The binder, a 63-residue minibinder with two helices, covers a surface of an FMN-binding domain-containing protein made up of one helix face, short stretches of strand and the neighbouring loops. Nonpolar side chains lie there among lysines and acidic residues. All structures and effects on binding described here are computed, not measured, and may be mistaken.

Target sequence: MALLFFSFSVNKISPRLQEKLNSAVQTTFEVEEFSLDLVSISSSLNGKTAIELGGENFFKVVQNEKLIGYAYLGEAPSMKDVFDYVVLFNTDLSIKKSKVLIYRENHGRQIGSQRWLKQFIGMGVDRVIRYGEDVDAIAGATISAKSMTKAVNDVLKSVGILKSEGIL

Starting binder: QEPELEELSAFSAQMRAKYLRVSAAMSSGNSSAEEEFEAFTAFYERNRRRRAELLRELREEAQ

The predicted pose of the binder on its target:
Amino acid sequence: MALLFFSFSVNKISPRLQEKLNSAVQTTFEVEEFSLDLVSISSSLNGKTAIELGGENFFKVVQNEKLIGYAYLGEAPSMKDVFDYVVLFNTDLSIKKSKVLIYRENHGRQIGSQRWLKQFIGMGVDRVIRYGEDVDAIAGATISAKSMTKAVNDVLKSVGILKSEGIL
Amino acid sequence: QEPELEELSAFSAQMRAKYLRVSAAMSSGNSSAEEEFEAFTAFYERNRRRRAELLRELREEAQ
């Protein structure tokens, strides 16, 4: 009998997406067992953030009852579809790693490379990221790379708002 | 909830049409490409927030 802590799952995270999220957390934080504890955001506060946080997509990463970081599960537009990504944070709210979890077309797949994504590592909530200046432009992937850069910007700004409001 | 989910489906079709306009502007070197990209991303984020609202309502109804 497996006690999976899906509390009341009308949740739309597919099994495939859940598996990729879990793997990203395990490999990034070097843990086998952990929990993702939802950060509840009021609708008033969610109206002030740059990116949507009320869709059950922002979590504390907890191991052995100890906070070890945070996870934002997001989606962003590519050329013909959307892609799913995660931004993983250290406890000080700097970026620990970001990963593209599911990418649904051939065009623009280069944004999933850690060679490019590592450029976000260490960025804090006060950082404003300019595509092609603060991270490399990717020829042949401009829409997807601009989308990912904007997504990371908006996540940092929104997490910064949560920090300033005392939620984090 | 069925009419609202159909609304999101129709919104997704509009999103694809808008995306094609951005792609065409960028491919042709049109000076408006940055503005089109920003308008597209704002429209996309509105759709995403609406979807999250609907999912939250469905979760609450299941409780």
């Amino acid at each position: 009998m497996a006690l999976l802590f899906f509390s009341f799952s009308v949740n739309k995270i597919s099994p495939r997406l859940q598996e990729k999220l879990n793997s990203a957390v395990q490999t990034t934080f070097e843990v086998e067992e952990f929990s993702l504890d939802l950060v509840s955001i009021s609708s008033s506060l969610n109206g002030k953030t740059a990116i949507e946080l009320g869709g059950e997509n922002f979590f504390k990463v907890v191991q052995n009852e100890k906070l070890i970081g945070y996870a934002y599960l997001g989606e962003a537009p590519s050329m013909k579809d959307v892609f799913d990504y995660v931004v993983l944070f250290n406890t000080d709210l700097s970026i620990k790693k970001s990963k593209v979890l599911i990418y649904r077309e051939n065009h623009g797949r280069q944004i999933g490379s850690q060679r490019w994504l590592k450029q976000f590592i260490g960025m804090g909530v006060d950082r404003v990221i300019r595509y092609g200046e603060d991270v490399d432009a990717i020829a042949g992937a401009t829409i997807s790379a601009k989308s990912m850069t904007k997504a990371v910007n908006d996540v940092l700004k929104s997490v910064g708002i949560l920090k300033s409001e005392g939620i984090l | 909830q069925e009419p609202e989910l159909e609304e999101l489906s129709a919104f997704s079709a509009q999103m694809r049409a808008k995306y094609l306009r951005v792609s065409a502007a960028m491919s042709s070197g049109n000076s408006s490409a940055e503005e089109e990209f920003e308008a597209f991303t704002a429209f996309y984020e509105r759709n995403r927030r609406r979807r999250a609202e609907l999912l939250r309502e469905l979760r609450e109804e299941a409780q």

Each mutant is made from the running best and compared with it. All mutated positions belong to the binder.

M15L, in helix 1, is predicted to bind worse than the starting design. M15 has no stable contact with the target, and the leucine mutant cannot be placed with confidence, so the contacts offer no explanation.

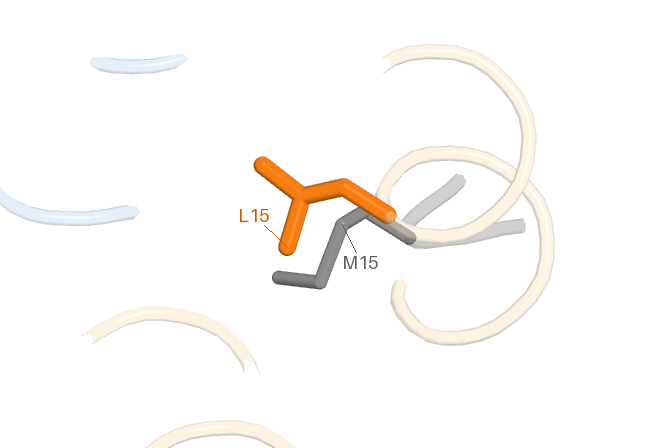
M15L with no target residue close enough to draw; in the close-ups, old side chains are gray, new ones orange and target residues blue. The close-ups each come from a single predicted structure, whose polar contacts are dashed; the discussion ignores those that don't recur across predictions.

R16F, at the next position, is predicted to be deleterious. The arginine makes no lasting contact in the starting complex, and no reliable pose emerges with phenylalanine. The cause is unclear, and the starting design remains the running best.

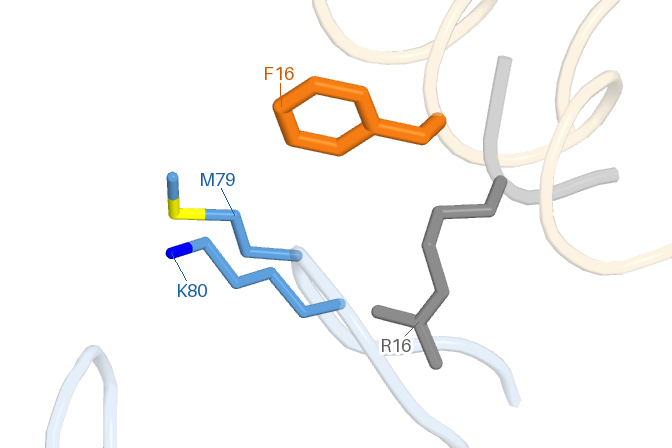
R16F with target residues M79 and K80.

The triple mutant Y19F, E45Q, A52R is predicted to bind far better and becomes the running best. In helix 1, Y19 hydrogen-bonds to the backbone of target S78 and packs against target S78, M79, K80 and I143. F19 gives up that bond and K80, keeps the other packing and reaches target H107. In helix 2, Q45 loses the contacts of E45 with target I51 and E52, while R52 forms a salt bridge with target E75 in place of alanine's contact with target E52.

The pose also shifts. Binder S12 now hydrogen-bonds to the backbone of target K80 and binder M15 meets target P77 and K80, while binder R48 and R49 lose some contacts. A more nonpolar ring and a new charge pair are both plausible contributors, but no single mutation can be credited.

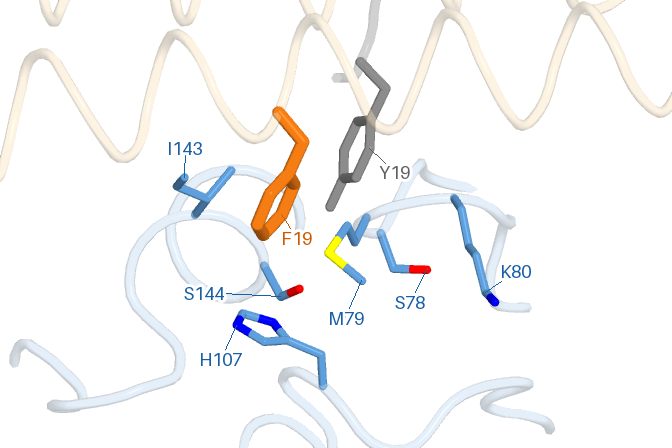
Y19F among target residues S78, M79, K80, H107, I143 and S144.

For F40Y, in helix 2, the predicted effect is strongly negative. F40 rests against target P77 and I143, and the mutant has no dependable pose. Tyrosine adds only a hydroxyl, which suggests that this nonpolar site lacks either room for it or a hydrogen-bonding partner.

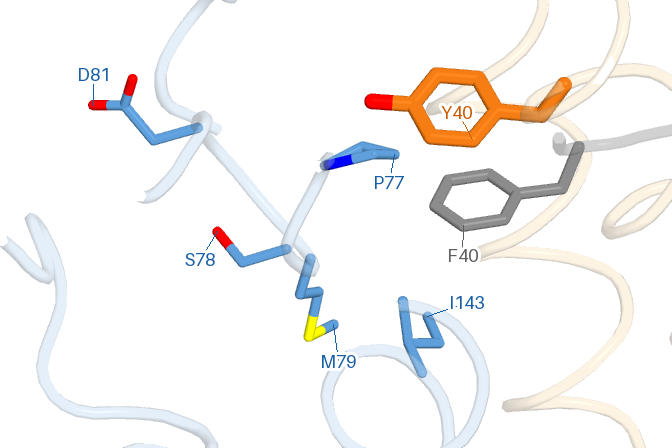
F40Y with target residues P77, S78, M79, D81 and I143.

S12V, in helix 1, is predicted to be neutral. Valine cannot reproduce the serine's hydrogen bond to the backbone of target K80 and only grazes that residue. Binder M15 also loses contact with target K80 and D81, and binder R16 loses a backbone hydrogen bond with target M79. These contacts appear dispensable here, though the running best keeps serine.

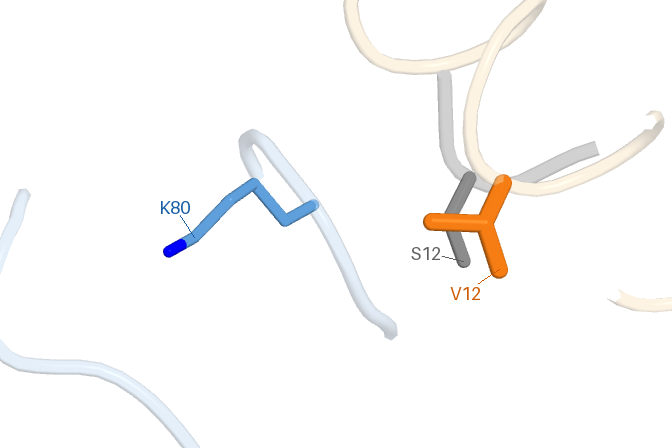
S12V beside target residue K80.

Together, S12D, E34G and R52A are predicted to bind much worse. They replace the serine that bonds to the backbone of target K80, the helix 2 glutamate that pairs with target K146, and the arginine that pairs with target E75. No trustworthy complex results. Lost charge pairing and the poor helix propensity of glycine may both contribute, but their shares cannot be separated.

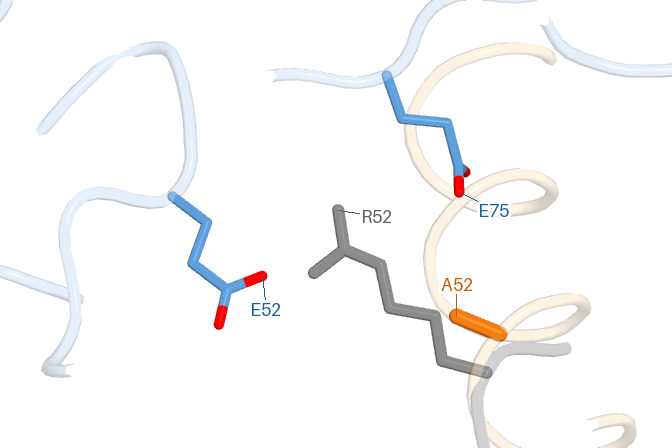
R52A with target residues E52 and E75, the mutant overlaid on the earlier design's pose.

R16F, now made in the triple mutant, is predicted to be beneficial and is carried forward. In this pose R16 lies against target M79 and K80, with a backbone-to-backbone hydrogen bond to M79. F16 keeps the packing without that bond; elsewhere, binder F19 leaves target S78 and binder R51 loses its salt bridge with target E75.

An aromatic ring may suit the methionine and the aliphatic part of the lysine better than a second positive charge does. The opposite prediction in the starting design, where position 16 has no stable contact, suggests that the ring helps only once helix 1 sits against this loop.

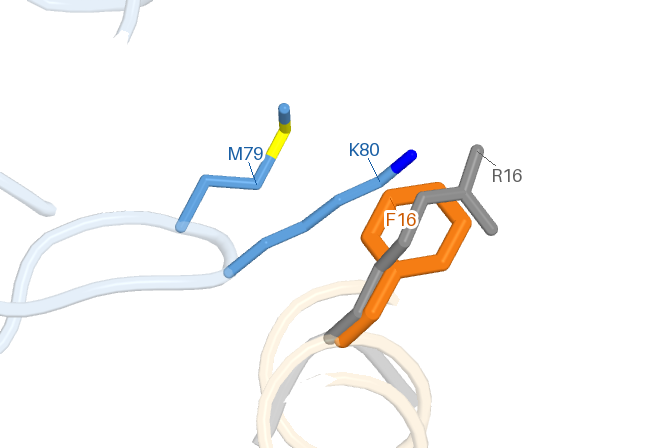
R16F against target residues M79 and K80.

M26K, in helix 1, is predicted to bind far worse. M26 packs against T142, I143 and K146 on the target helix, whereas the lysine holds no contact and the binder adopts a different pose. A charged amine is probably unwelcome on a nonpolar patch that already borders a lysine.

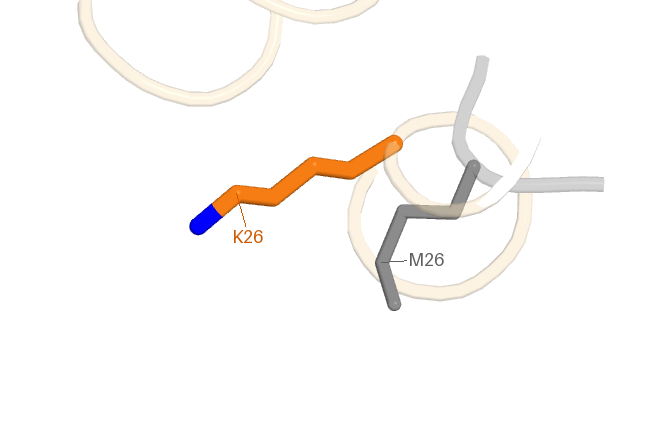
M26K with the old binder overlaid on the new pose and no target residue near enough to draw.

The combination of E34Y, R48W and R52A, all in helix 2, has a strongly negative predicted effect. In the running best, E34 forms a salt bridge with target K146, R48 forms one with target E52, and R52 brushes target E75. The mutant's placement is uncertain. It removes these charges and adds bulky rings at once, so the responsible change is unknown.

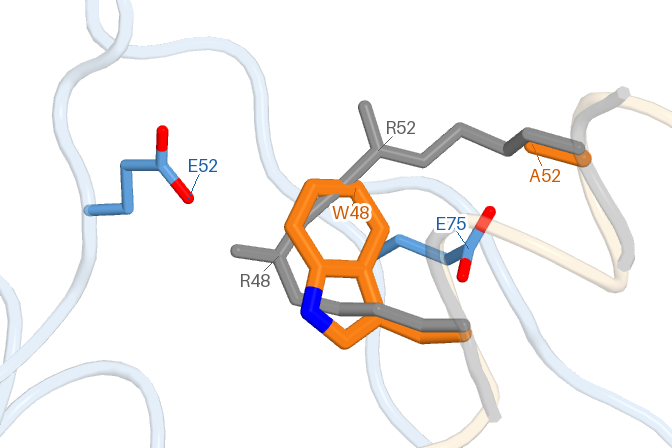
R48W and R52A with target residues E52 and E75, the mutant overlaid on the earlier design's pose.

R51P is predicted to be highly deleterious. R51, in helix 2, pairs with target D81 and lies against target V82, and no confident placement is found without it. Proline removes the charge and also lacks the backbone NH that a helix needs, so the result may reflect a distorted helix as much as a lost salt bridge.

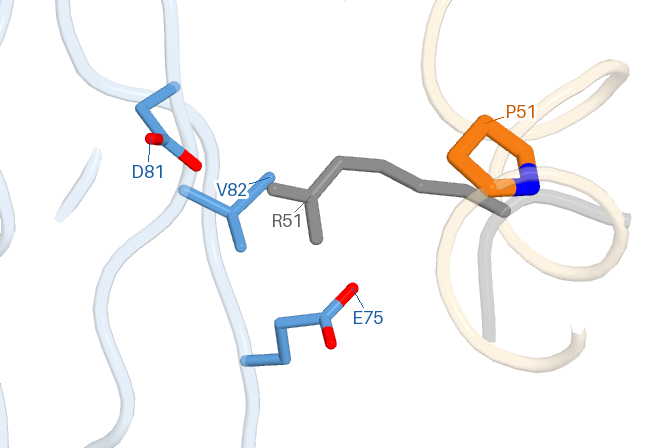
R51P with target residues E75, D81 and V82, the mutant overlaid on the earlier design's pose.

With M15F, the binder is predicted to bind much worse. Phenylalanine touches the same target residues as methionine, P77, K80 and D81, and binder R52 gains packing on target E75. However, binder S12 loses its bond to the backbone of target K80, and binder F19 parts from target H107. The contacts hardly account for so large an effect. Since leucine also fares worse in the starting design, the position may prefer a flexible, unbranched chain.

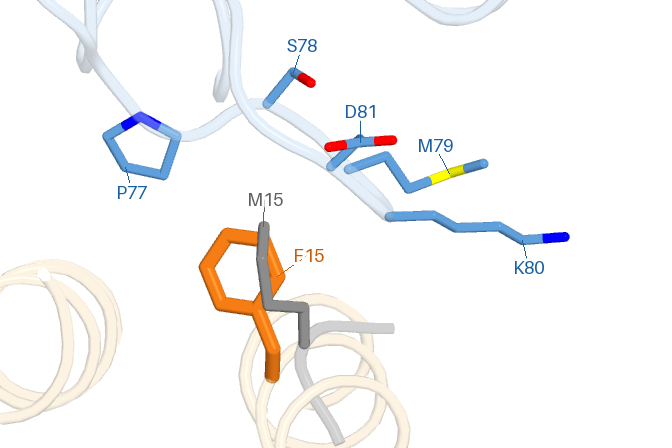
M15F with target residues P77, S78, M79, K80 and D81.

S12N, F19M and R48M are jointly predicted to be highly deleterious. N12 leaves target K80 for target L4, M19 keeps target M79 and I143 but not H107, and M48 trades the salt bridge with target E52 for a marginal contact with target E75. The pose shifts: binder R49 gains hydrogen bonds to target N46 and T49, while binder M15 loses target P77 and D81 and binder F16 loses target M79. Looser packing of helix 1 is a likely cost, though it cannot be assigned to one mutation.

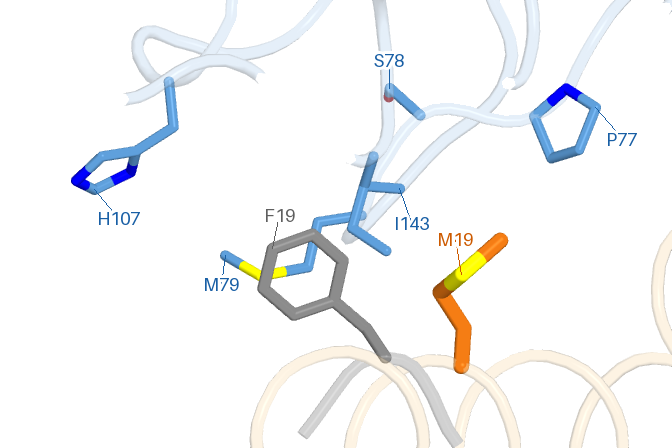
F19M with target residues P77, S78, M79, H107 and I143.

The predicted effect of F40Q is strongly negative. Glutamine replaces the ring that lies on target P77 and I143 with a smaller, polar side chain, and the complex is no longer modelled reliably. As with tyrosine, a polar group seems poorly suited to this site.

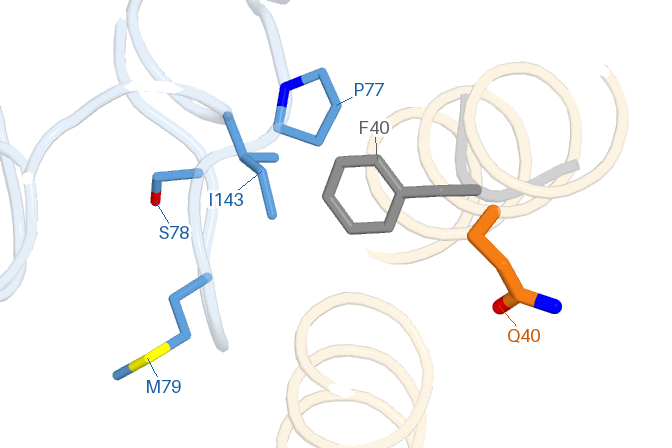
F40Q with target residues P77, S78, M79 and I143, the mutant overlaid on the earlier design's pose.

R48S is predicted to bind better and becomes the running best. R48 pairs with target E52, whereas the serine only skims target E75. Binder R52, one helical turn away, takes up a salt bridge with target E52 and packs against target E75. Shortening residue 48 may relieve crowding and repulsion between the arginines, letting R52 engage both glutamates.

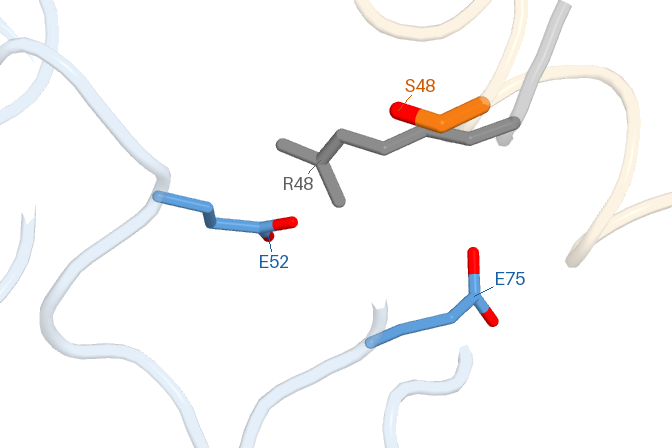
R48S with target residues E52 and E75.

The helix 2 mutant F37V, F40L, T41W is predicted to bind far worse. F37 lies along target I143, K146 and S147, F40 covers target P77 and I143, and T41 meets target K150. The mutant yields no credible pose. Smaller aliphatic side chains may underfill the space left by the rings, and tryptophan may crowd the target helix, but these effects are not separable.

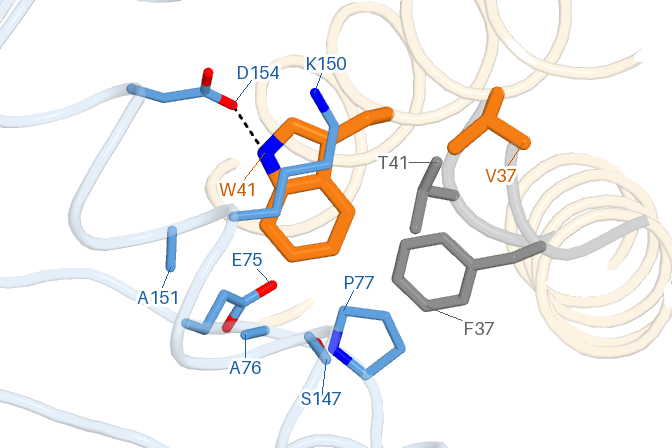
T41W and F37V with target residues E75, A76, P77, S147, K150, A151 and D154.

S28A, in helix 1, is predicted to leave binding essentially unchanged. Neither side chain holds a contact with the target, consistent with a position outside the interface. Binder R52 loses its salt bridge with target E52 at no evident cost, and the running best retains S28.

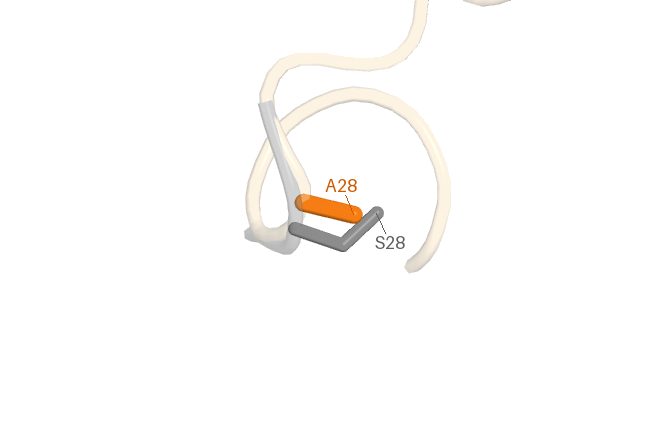
S28A, with no target residue close enough to be drawn.

P3E, near the start of helix 1, is predicted to be highly deleterious. P3 has no persistent contact with the target, yet the mutant cannot be positioned reliably. The contacts do not explain this.

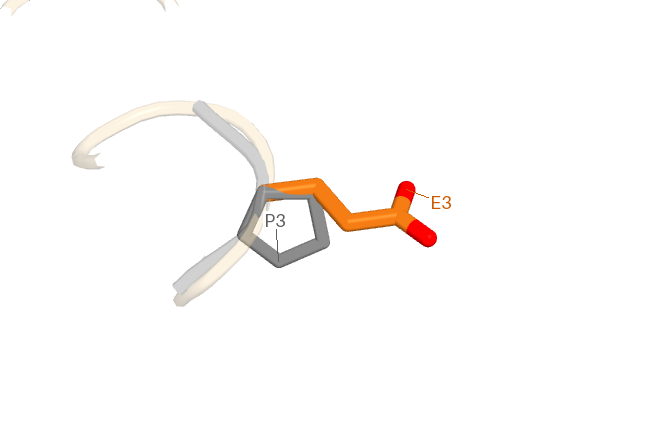
P3E with the mutant overlaid on the earlier design's pose and no target residue within drawing range.

F40Y, repeated in the running best that carries F16 and S48, is again predicted to bind much worse. F40 still packs against target P77 and I143, and tyrosine again leaves the pose unresolved. The apparent intolerance of a hydroxyl here persists despite the changes elsewhere.

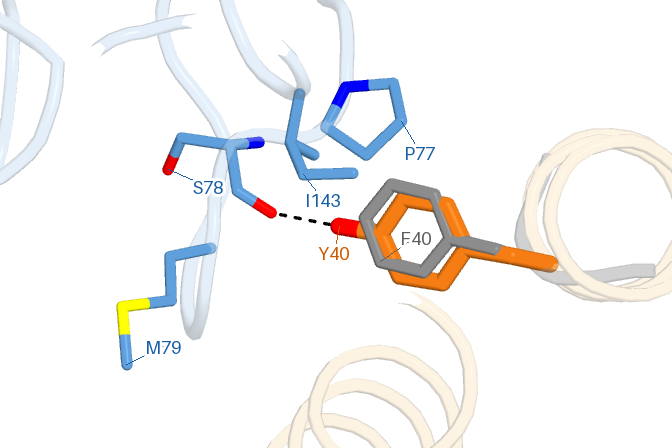
F40Y with target residues P77, S78, M79 and I143.

The best design overall carries R16F, Y19F, E45Q, R48S and A52R. It is predicted to bind far better than the starting design, and its interface is modelled with confidence.

Final binder: QEPELEELSAFSAQMFAKFLRVSAAMSSGNSSAEEEFEAFTAFYQRNSRRRRELLRELREEAQ

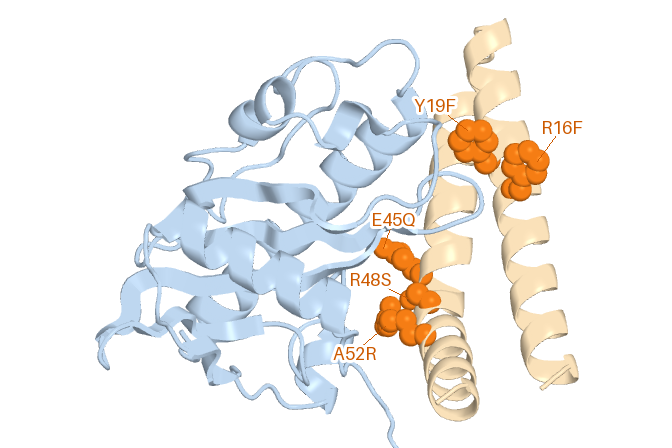
The final complex, with the target in pale blue, the binder in pale orange and the side chains that differ from the start as orange spheres.

The predictions favor a nonpolar core centred on target P77, M79 and I143. Binder F19, V22, M26, F37 and F40 surround target I143, while binder M15 and F16 cover the target stretch from P77 to D81. The clearest single-position preferences are phenylalanine at 40, methionine at 15 and 26 and, once helix 1 lies against the loop, phenylalanine at 16. Binder Y44 extends this core over target A76, P77 and V82 and hydrogen-bonds to target E75, although it is never varied.

Around the core, the favored design matches the target's charges: binder E34 faces target K146, binder R51 faces target D81, binder R49 faces target E52, and binder R52 faces target E52 and E75. A short serine is preferred to another arginine at 48, while 12 accepts valine and 28 accepts alanine. The predictions disfavor polar groups at 40, lysine at 26, leucine or phenylalanine at 15, proline at 51, glutamate at 3 and combinations that strip several charges from helix 2.